# Substitutions in a nanobody against the host range and adsorption protein

The target is the host range and adsorption protein: MITLKKAGGIGRSLAILWAWERLEKPDDFDDWTEWANHVDRIMDDSELDERLVLSNGEPIGYIAYDFGECIHRIGTIMNISMMVMKPGHKMTREVWSAIRERAVHESCSWVARGQHLPGGHMKTIYTEV

The starting nanobody, numbered sequentially along its chain, is: QVQLQESGGGLVQAGGSLRLSCAASGNSRSLYVMGWYRQAPGKEREFVAAISRGGYALYADSVKGRFTISRDNAKNTVYLQMNSLKPEDTAVYYCASGLGDYWGQGTQVTVSS

A model of the two together, with the target as the first chain:
């Protein structure tokens, strides 16, 4: 069973660790500790809702999101700013279903997430709830 | 390289207490989040608790309020204080890195009714 639980500081710590496992240290930082401190500072200053993705109580992922509006869409948008899965786990239909259920609970009409494209470009994907 | 060595397991009557310890060594990234898992005979391994280097803890619902995870960063040691033990807590308890790539040998906890 997939559930979303308030992450607290532990969830962010897991997300940083999982992201580092999958990706190289970002170029702007000399070591992983410097990057981790930077992420903590950014997220502490944000109003993002941070959730652990749990599978039968085991933490297997993390999402951070807020809510907003945009000029191109009617209704509230859940903007996913960070989404990280534990190594060996993927974004299954069950995980997406839990995210959509959260969006419905918050009266959102859309879920927005970024997708990395070749050449360092990004696009935003909007999924109607 | 991560090395994890558990201690503190044993036999205890229901309602009793035990304190598990995990001496850890490794790089700061591998030890950034440490945790405990357990596995009872014939069952899948389950998450028990985790703690970040900064002291933030997460507990499985089954142990919340009864177990307390803590760590001493100077000694690279993680503790699990287990109170109000139940027969259902009987398992081999494993210390693990937050990635789950490294596990200790495990320590047996047996709770008699």
């Amino acid at each position: 069973m997939i559930t979303l639980k308030k992450a607290g500081g532990i969830g962010r710590s897991l997300a940083i660790l999982w992201a580092w496992e999958r990706l190289e240290k970002p170029d702007d930082f000399d070591d992983w500790t410097e990057w981790a401190n930077h992420v903590d500072r950014i997220m502490d200053d944000s109003e993002l809702d941070e959730r652990l993705v749990l599978s039968n109580g085991e933490p297997i992922g993390y999402i951070a999101y807020d809510f907003g509006e945009c000029i191109h869409r009617i209704g509230t948008i859940m903007n996913i700013s960070m989404m990280v899965m534990k190594p060996g786990h993927k974004m299954t239909r069950e995980v997406w279903s839990a995210i959509r259920e959260r969006a419905v609970h918050e009266s959102c009409s859309w879920v927005a997430r970024g997708q990395h494209l070749p050449g360092g470009h990004m696009k935003t994907i909007y999924t109607e709830v | 390289q991560v090395q994890l060595q558990e201690s503190g397991g044993g036999l205890v009557q229901a309602g009793g207490s035990l304190r598990l310890s995990c001496a850890a060594s490794g790089n700061s990234r591998s030890l950034y989040v440490m945790g405990w898992y357990r596995q009872a005979p014939g069952k899948e391994r389950e998450f028990v608790a985790a703690i970040s280097r900064g002291g933030y803890a997460l507990y499985a619902d089954s142990v919340k309020g009864r177990f307390t995870i803590s760590r001493d960063n100077a000694k690279n040691t993680v503790y699990l204080q287990m109170n109000s033990l139940k027969p259902e807590d009987t398992a081999v308890y494993y210390c693990a890195s937050g990635l789950g790539d490294y596990w200790g040998q495990g320590t047996q906890v047996t709770v008699s009714s």

All structures and binding outcomes here are computed predictions, not experimental measurements.

## Trial 1: G98V

G98V is predicted to be an affinity-reducing substitution. Gly98, in the binder's CDR3, grazes target Leu17 and Lys86, whereas the valine variant cannot be placed reliably. The parent's binding orientation may leave little room for a side chain here.

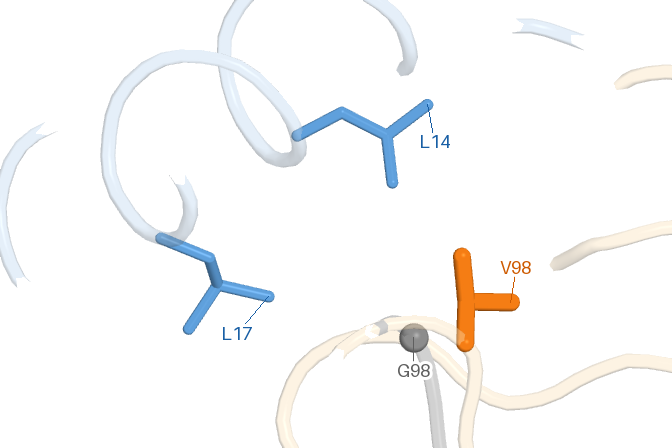
G98V near target Leu14 and Leu17, with the old side chain gray, the new one orange and target residues blue. Here and below, any dashes link polar atoms that lie close in one sampled model; the description keeps to bonds found in a majority of the models.

## Trial 2: V33I and G98M

With V33I and G98M in place, the binder roughly matches the parent in predicted affinity, but docks differently. In CDR1, Ile33 keeps valine's contacts with target Ser13 and Leu17 and trades Leu14 for Ile16. Binder Met98 meets target Trp20 and forms a backbone hydrogen bond to Asn37. Neither substitution is kept.

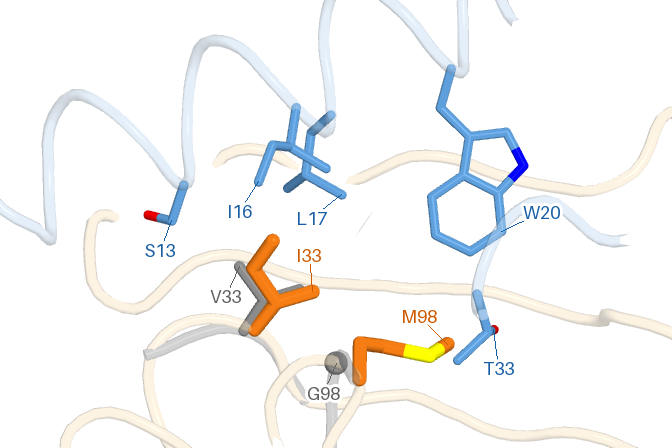
V33I and G98M near target Ser13, Ile16, Leu17 and Trp20, with the parent laid onto the new pose.

## Trial 3: R29W and L99M

With R29W and L99M, predicted affinity worsens. In the parent, Arg29 of CDR1 rests against target Trp20, and Leu99 of CDR3 brushes target Trp18 and Lys86. The variant has no dependable binding orientation, and either substitution could be responsible.

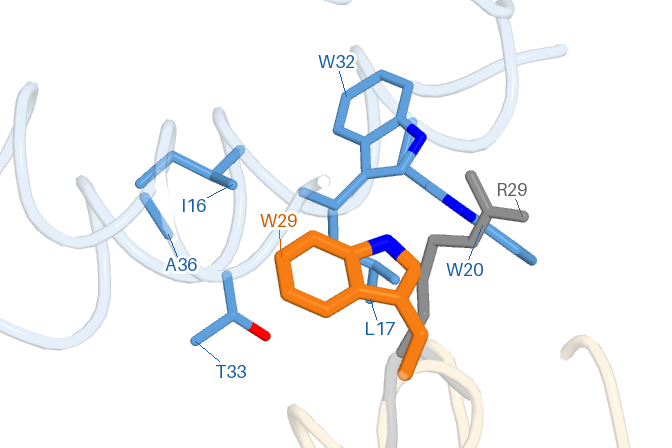
R29W near target Leu17, Trp20 and Trp32.

## Trial 4: A57V

A57V is predicted to be a strongly affinity-enhancing change. This CDR2 position only skims target Ile10 before and after, so its own contacts do not explain the gain. Elsewhere, binder Tyr37 gains a hydrogen bond to target Glu58, and binder Leu99 reaches target Pro59. The branched valine may steady its strand and seat the binder better. This variant becomes the parent.

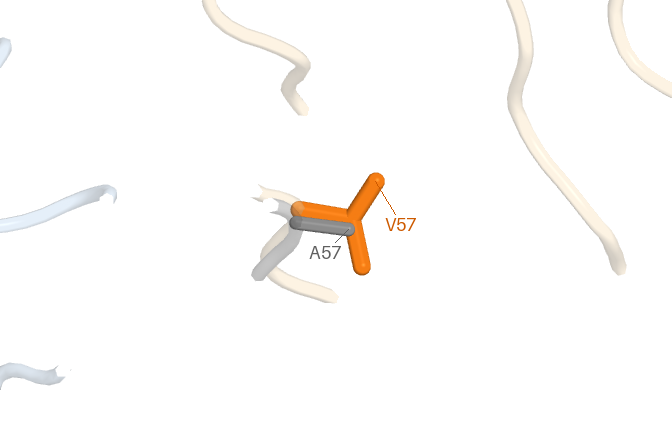
A57V, with no target residue close enough to draw.

## Trial 5: R29F and V57T

With R29F and V57T in place, the binder is expected to underperform the parent. Phe29 retains arginine's contacts with target Trp20 and Trp32 and adds Leu17 and Glu21, while binder Thr57 stays at the fringe of target Ile10. Broader contact does not help, perhaps because an uncharged ring suits acidic Glu21 poorly.

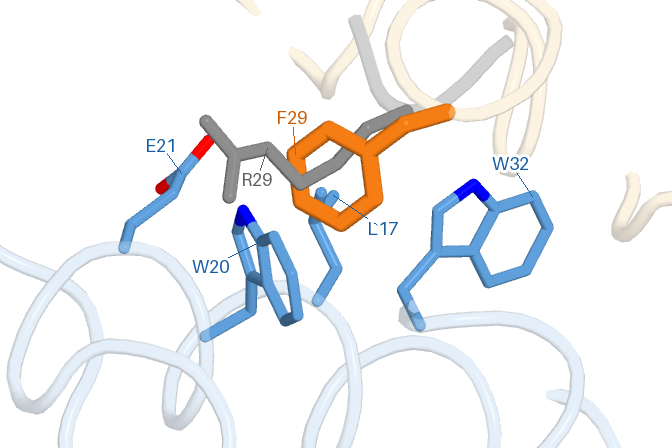
R29F near target Leu17, Trp20, Glu21 and Trp32.

## Trial 6: R29F

With R29F alone, predicted affinity worsens sharply. Once Arg29 no longer lies against target Trp20 and Trp32, no reliable complex emerges. Arginine's flat, positive end group suits tryptophan rings, an attraction that phenylalanine probably cannot replace. The contacts do not explain why the loss is milder alongside V57T.

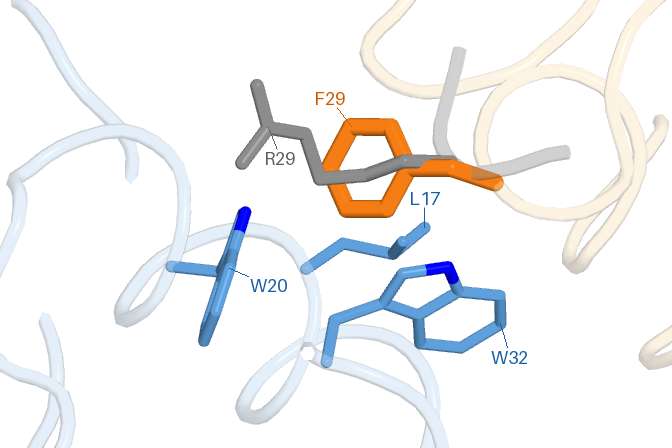
R29F near target Leu17, Trp20 and Trp32.

## Trial 7: R29Y and V57A

R29Y with V57A is predicted to be strongly affinity-reducing. The pair removes the cation beside target Trp20 and Trp32 and reverses the favorable valine substitution near target Ile10. Docking becomes uncertain, and both changes may contribute.

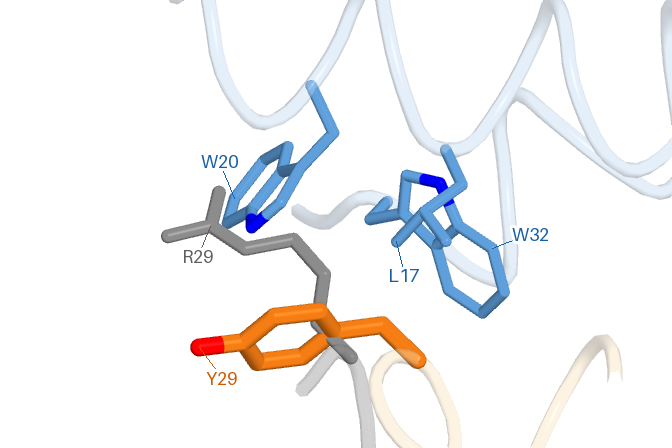
R29Y near target Leu17, Trp20 and Trp32.

## Trial 8: G100P

With G100P in place, the binder underperforms the parent in modelled affinity. Gly100 of CDR3 has no consistent partner, and proline only grazes target Lys86. Binder Tyr32 and Leu99 gain contact with target Leu17, and Leu99 exchanges target Leu14 for Glu21. Binder Tyr37 loses its hydrogen bond to target Glu58, and binder Leu58 leaves target Pro59. Proline's rigid backbone may drive this rearrangement.

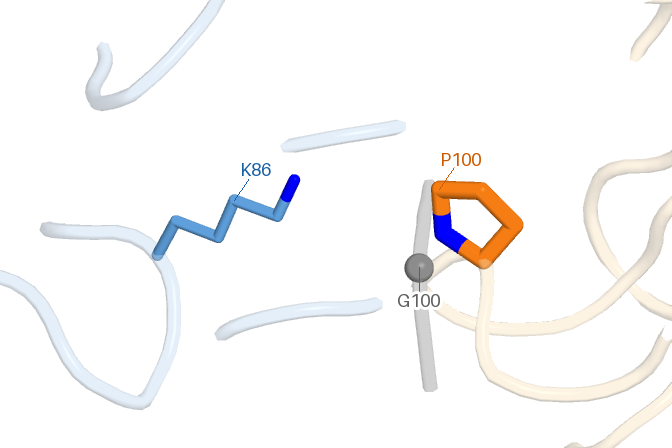
G100P near target Lys86.

## Trial 9: R29Y and I51L

With R29Y and I51L, predicted affinity falls steeply, and the binder has no well-defined placement. Tyrosine again replaces the arginine against target Trp20 and Trp32, while leucine reshapes a CDR2 residue that scarcely reaches target Ile10. Their effects cannot be separated.

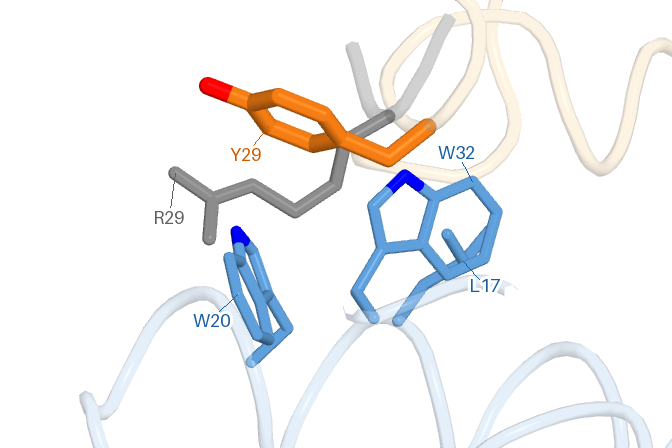
R29Y beside target Leu17, Trp20 and Trp32.

## Trial 10: I51T

I51T is predicted to be a strongly affinity-reducing change. Ile51's marginal contact with target Ile10 does not explain why docking becomes unreliable. This position usually faces a nanobody's core, so a smaller, polar residue may weaken the support for CDR2.

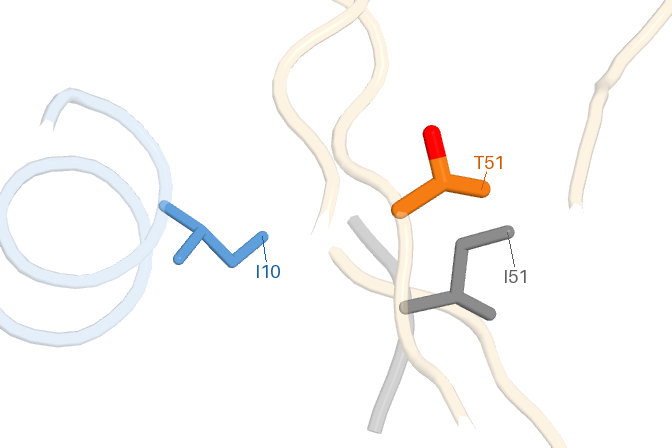
I51T near target Ile10.

## Trial 11: Y32M

With Y32M in place, the binder is expected to underperform the parent by a wide margin. Tyr32 of CDR1 lies against target Ser13, Ile16 and Trp32, while the methionine variant finds no convincing fit. A flexible chain probably cannot reproduce the ring's broad, rigid surface.

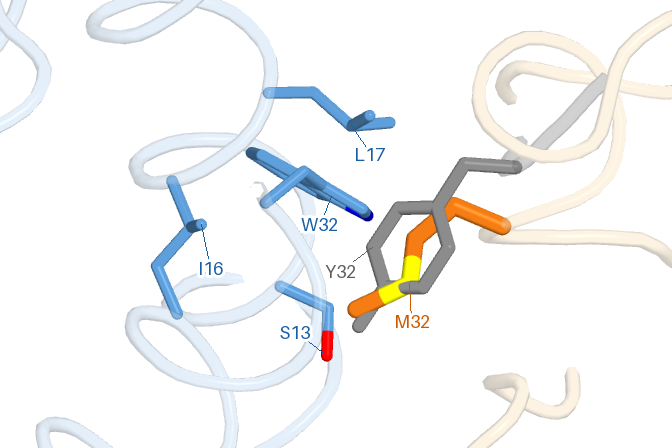
Y32M near target Ser13, Ile16, Leu17 and Trp32.

## Trial 12: V33Y and A50W

With V33Y and A50W, predicted affinity worsens greatly. Binder Val33 fits against Ser13, Leu14 and Leu17 of a target helix, and Ala50 of CDR2 sits just within reach of target Ile10. No reliable complex is found, suggesting that one or both large rings crowd the helix.

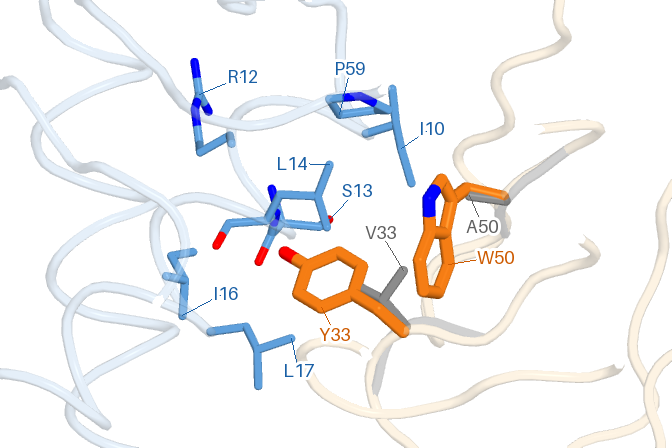
V33Y and A50W laid onto the parent's pose, near target Ile10, Ser13, Leu14, Leu17 and Pro59.

## Trial 13: Y56D and G100P

Y56D with G100P is predicted to be affinity-enhancing. Asp56 of CDR2 keeps tyrosine's contacts with target Gly9 and Ile10, and binder Pro100 has no consistent partner. Binder Leu58 and Leu99 lose target Leu52 and Pro59 respectively, but a potentially repulsive approach between binder Lys64 and target Lys5 also disappears.

Because G100P alone is unfavorable in the same parent, the gain points to Asp56. Its negative charge may suit the partially positive start of the target helix. Both substitutions enter the parent.

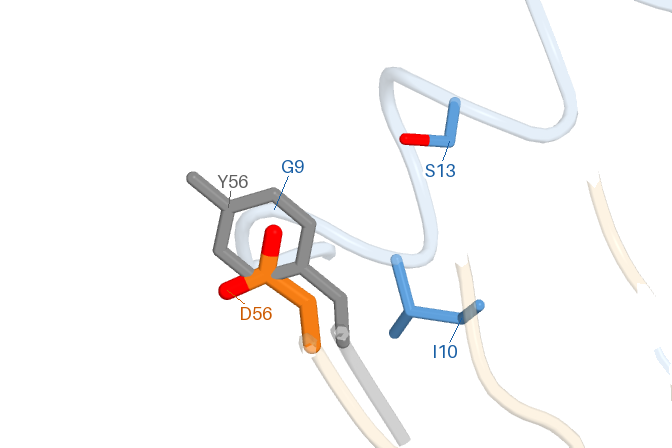
Y56D near target Gly9, Ile10 and Ser13.

## Trial 14: D56E and L58S

With D56E and L58S in place, the binder falls far below the parent in predicted affinity. Glu56 still meets target Gly9 and Ile10. Ser58 of CDR2 keeps target Ile10 but loses Pro59, while binder Leu99 gains target Glu21. Losing leucine's hydrophobic surface is a plausible cause, though the longer acid may contribute.

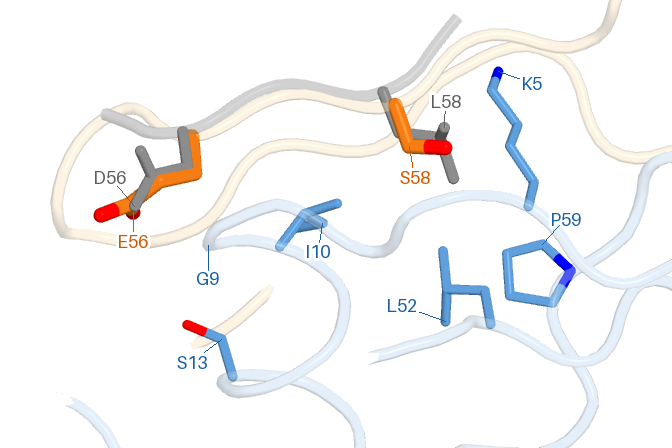
D56E and L58S near target Gly9, Ile10, Leu52 and Pro59.

## Trial 15: D56N and L58D

With D56N and L58D, predicted affinity drops sharply, and the binder shifts. Asn56 loses target Ile10, and Asp58 loses target Pro59. Binder Arg29 and Tyr32 leave target Trp32, with Tyr32 moving onto target Leu17, Trp20 and Ala36, and binder Val33 loses target Leu14. A charge at position 58 probably suits its nonpolar surroundings poorly.

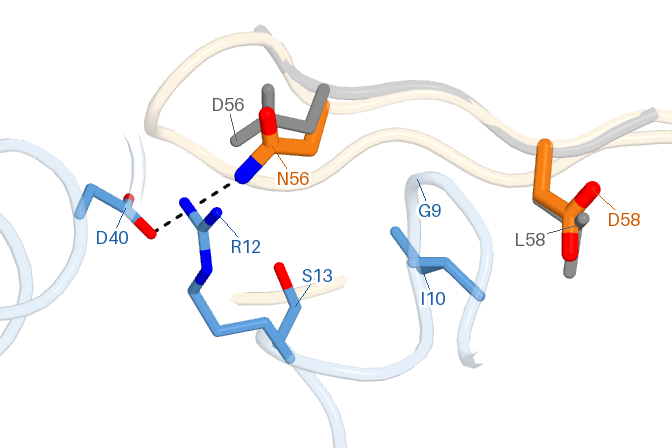
D56N and L58D near target Gly9, Ile10, Arg12 and Ser13, with the parent laid onto the new pose.

## Trial 16: D56N and L58I

D56N with L58I is predicted to be affinity-reducing. Asn56 retains target Gly9 and Ile10, but Ile58 misses target Pro59. The loss is milder than in trial 15, which differs only at position 58, suggesting a hydrophobic preference there. The remaining deficit could reflect isoleucine's shape or the missing charge at position 56.

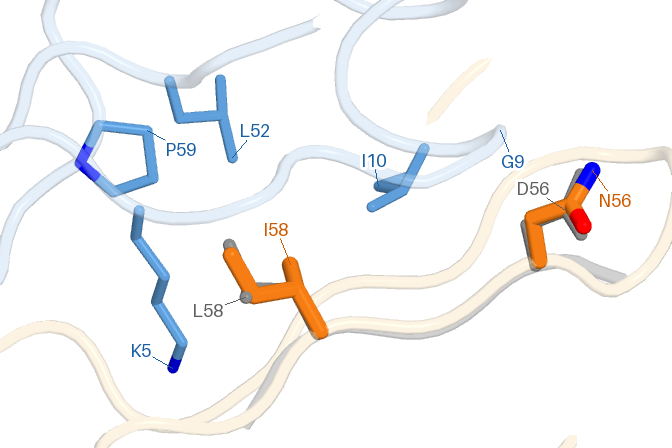
D56N and L58I near target Gly9, Ile10, Leu52 and Pro59.

## Trial 17: S52D

With S52D in place, the binder is expected to outperform the parent. Ser52 of CDR2 only brushes target Ile10 and Ser13, whereas aspartate sits against both and hydrogen-bonds to Ser13. Binder Tyr32, Val33 and Leu58 also gain target Leu17, Ile10 and Leu52 respectively. The longer hydrogen-bond acceptor appears to secure CDR2 against the helix, and it is kept.

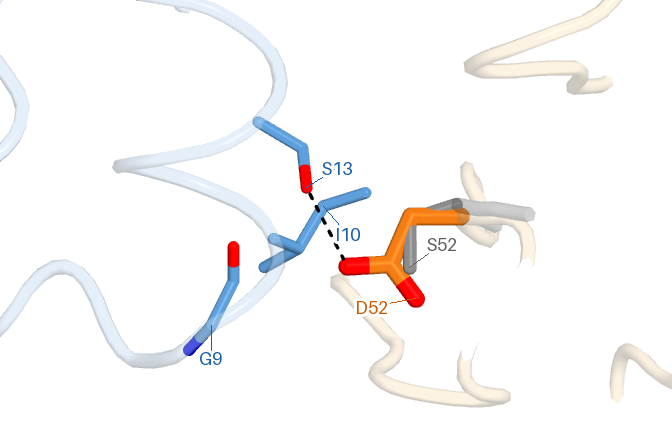
S52D near target Gly9, Ile10 and Ser13.

## Trial 18: V57T

With V57T, predicted affinity is essentially maintained. Threonine, like valine, only skims target Ile10. The two share a branched shape, which may matter more here than polarity. The parent retains valine.

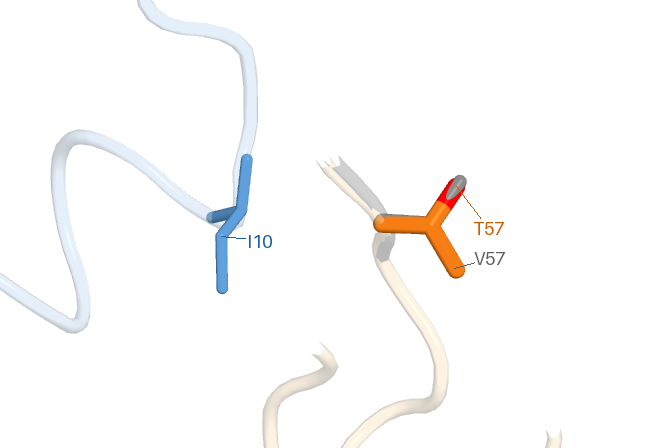
V57T near target Ile10.

## The final design and what the target wants

The best design carries S52D, Y56D, A57V and G100P, and is predicted to bind far better than the starting nanobody, with a confidently modelled interface.

Its sequence is: QVQLQESGGGLVQAGGSLRLSCAASGNSRSLYVMGWYRQAPGKEREFVAAIDRGGDVLYADSVKGRFTISRDNAKNTVYLQMNSLKPEDTAVYYCASGLPDYWGQGTQVTVSS

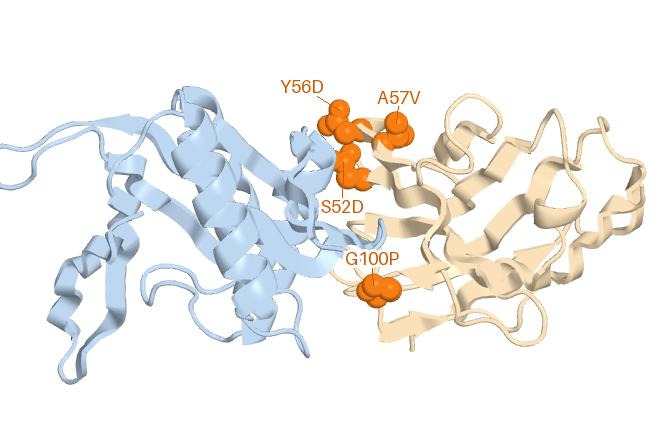
The final complex, with the target pale blue, the binder pale orange and side chains that differ from the start as orange spheres.

The predictions favor a binder that follows the target helix from Gly9 to Glu21. At one end, they favor aspartates at binder positions 52 and 56, the first hydrogen-bonding to target Ser13. At the other, they favor binder Arg29, which lies against target Trp20 and Trp32 and forms a salt bridge with Glu21 in the final complex. Between them, the binder's aromatic Tyr32 and compact Val33 cover the helix face.

Binder Leu58 spans target Ile10, Leu52 and Pro59, while binder Leu99 meets target Leu17, Glu21 and Pro87. Behind these contacts, the predictions favor hydrophobic Ile51 and valine or threonine at binder position 57.

They disfavor aromatic replacements for Arg29, methionine at 32, threonine at 51 and valine at 98, along with paired large rings at 33 and 50 and variants that replace both Asp56 and Leu58. Pro100 is carried along without evidence that it helps by itself.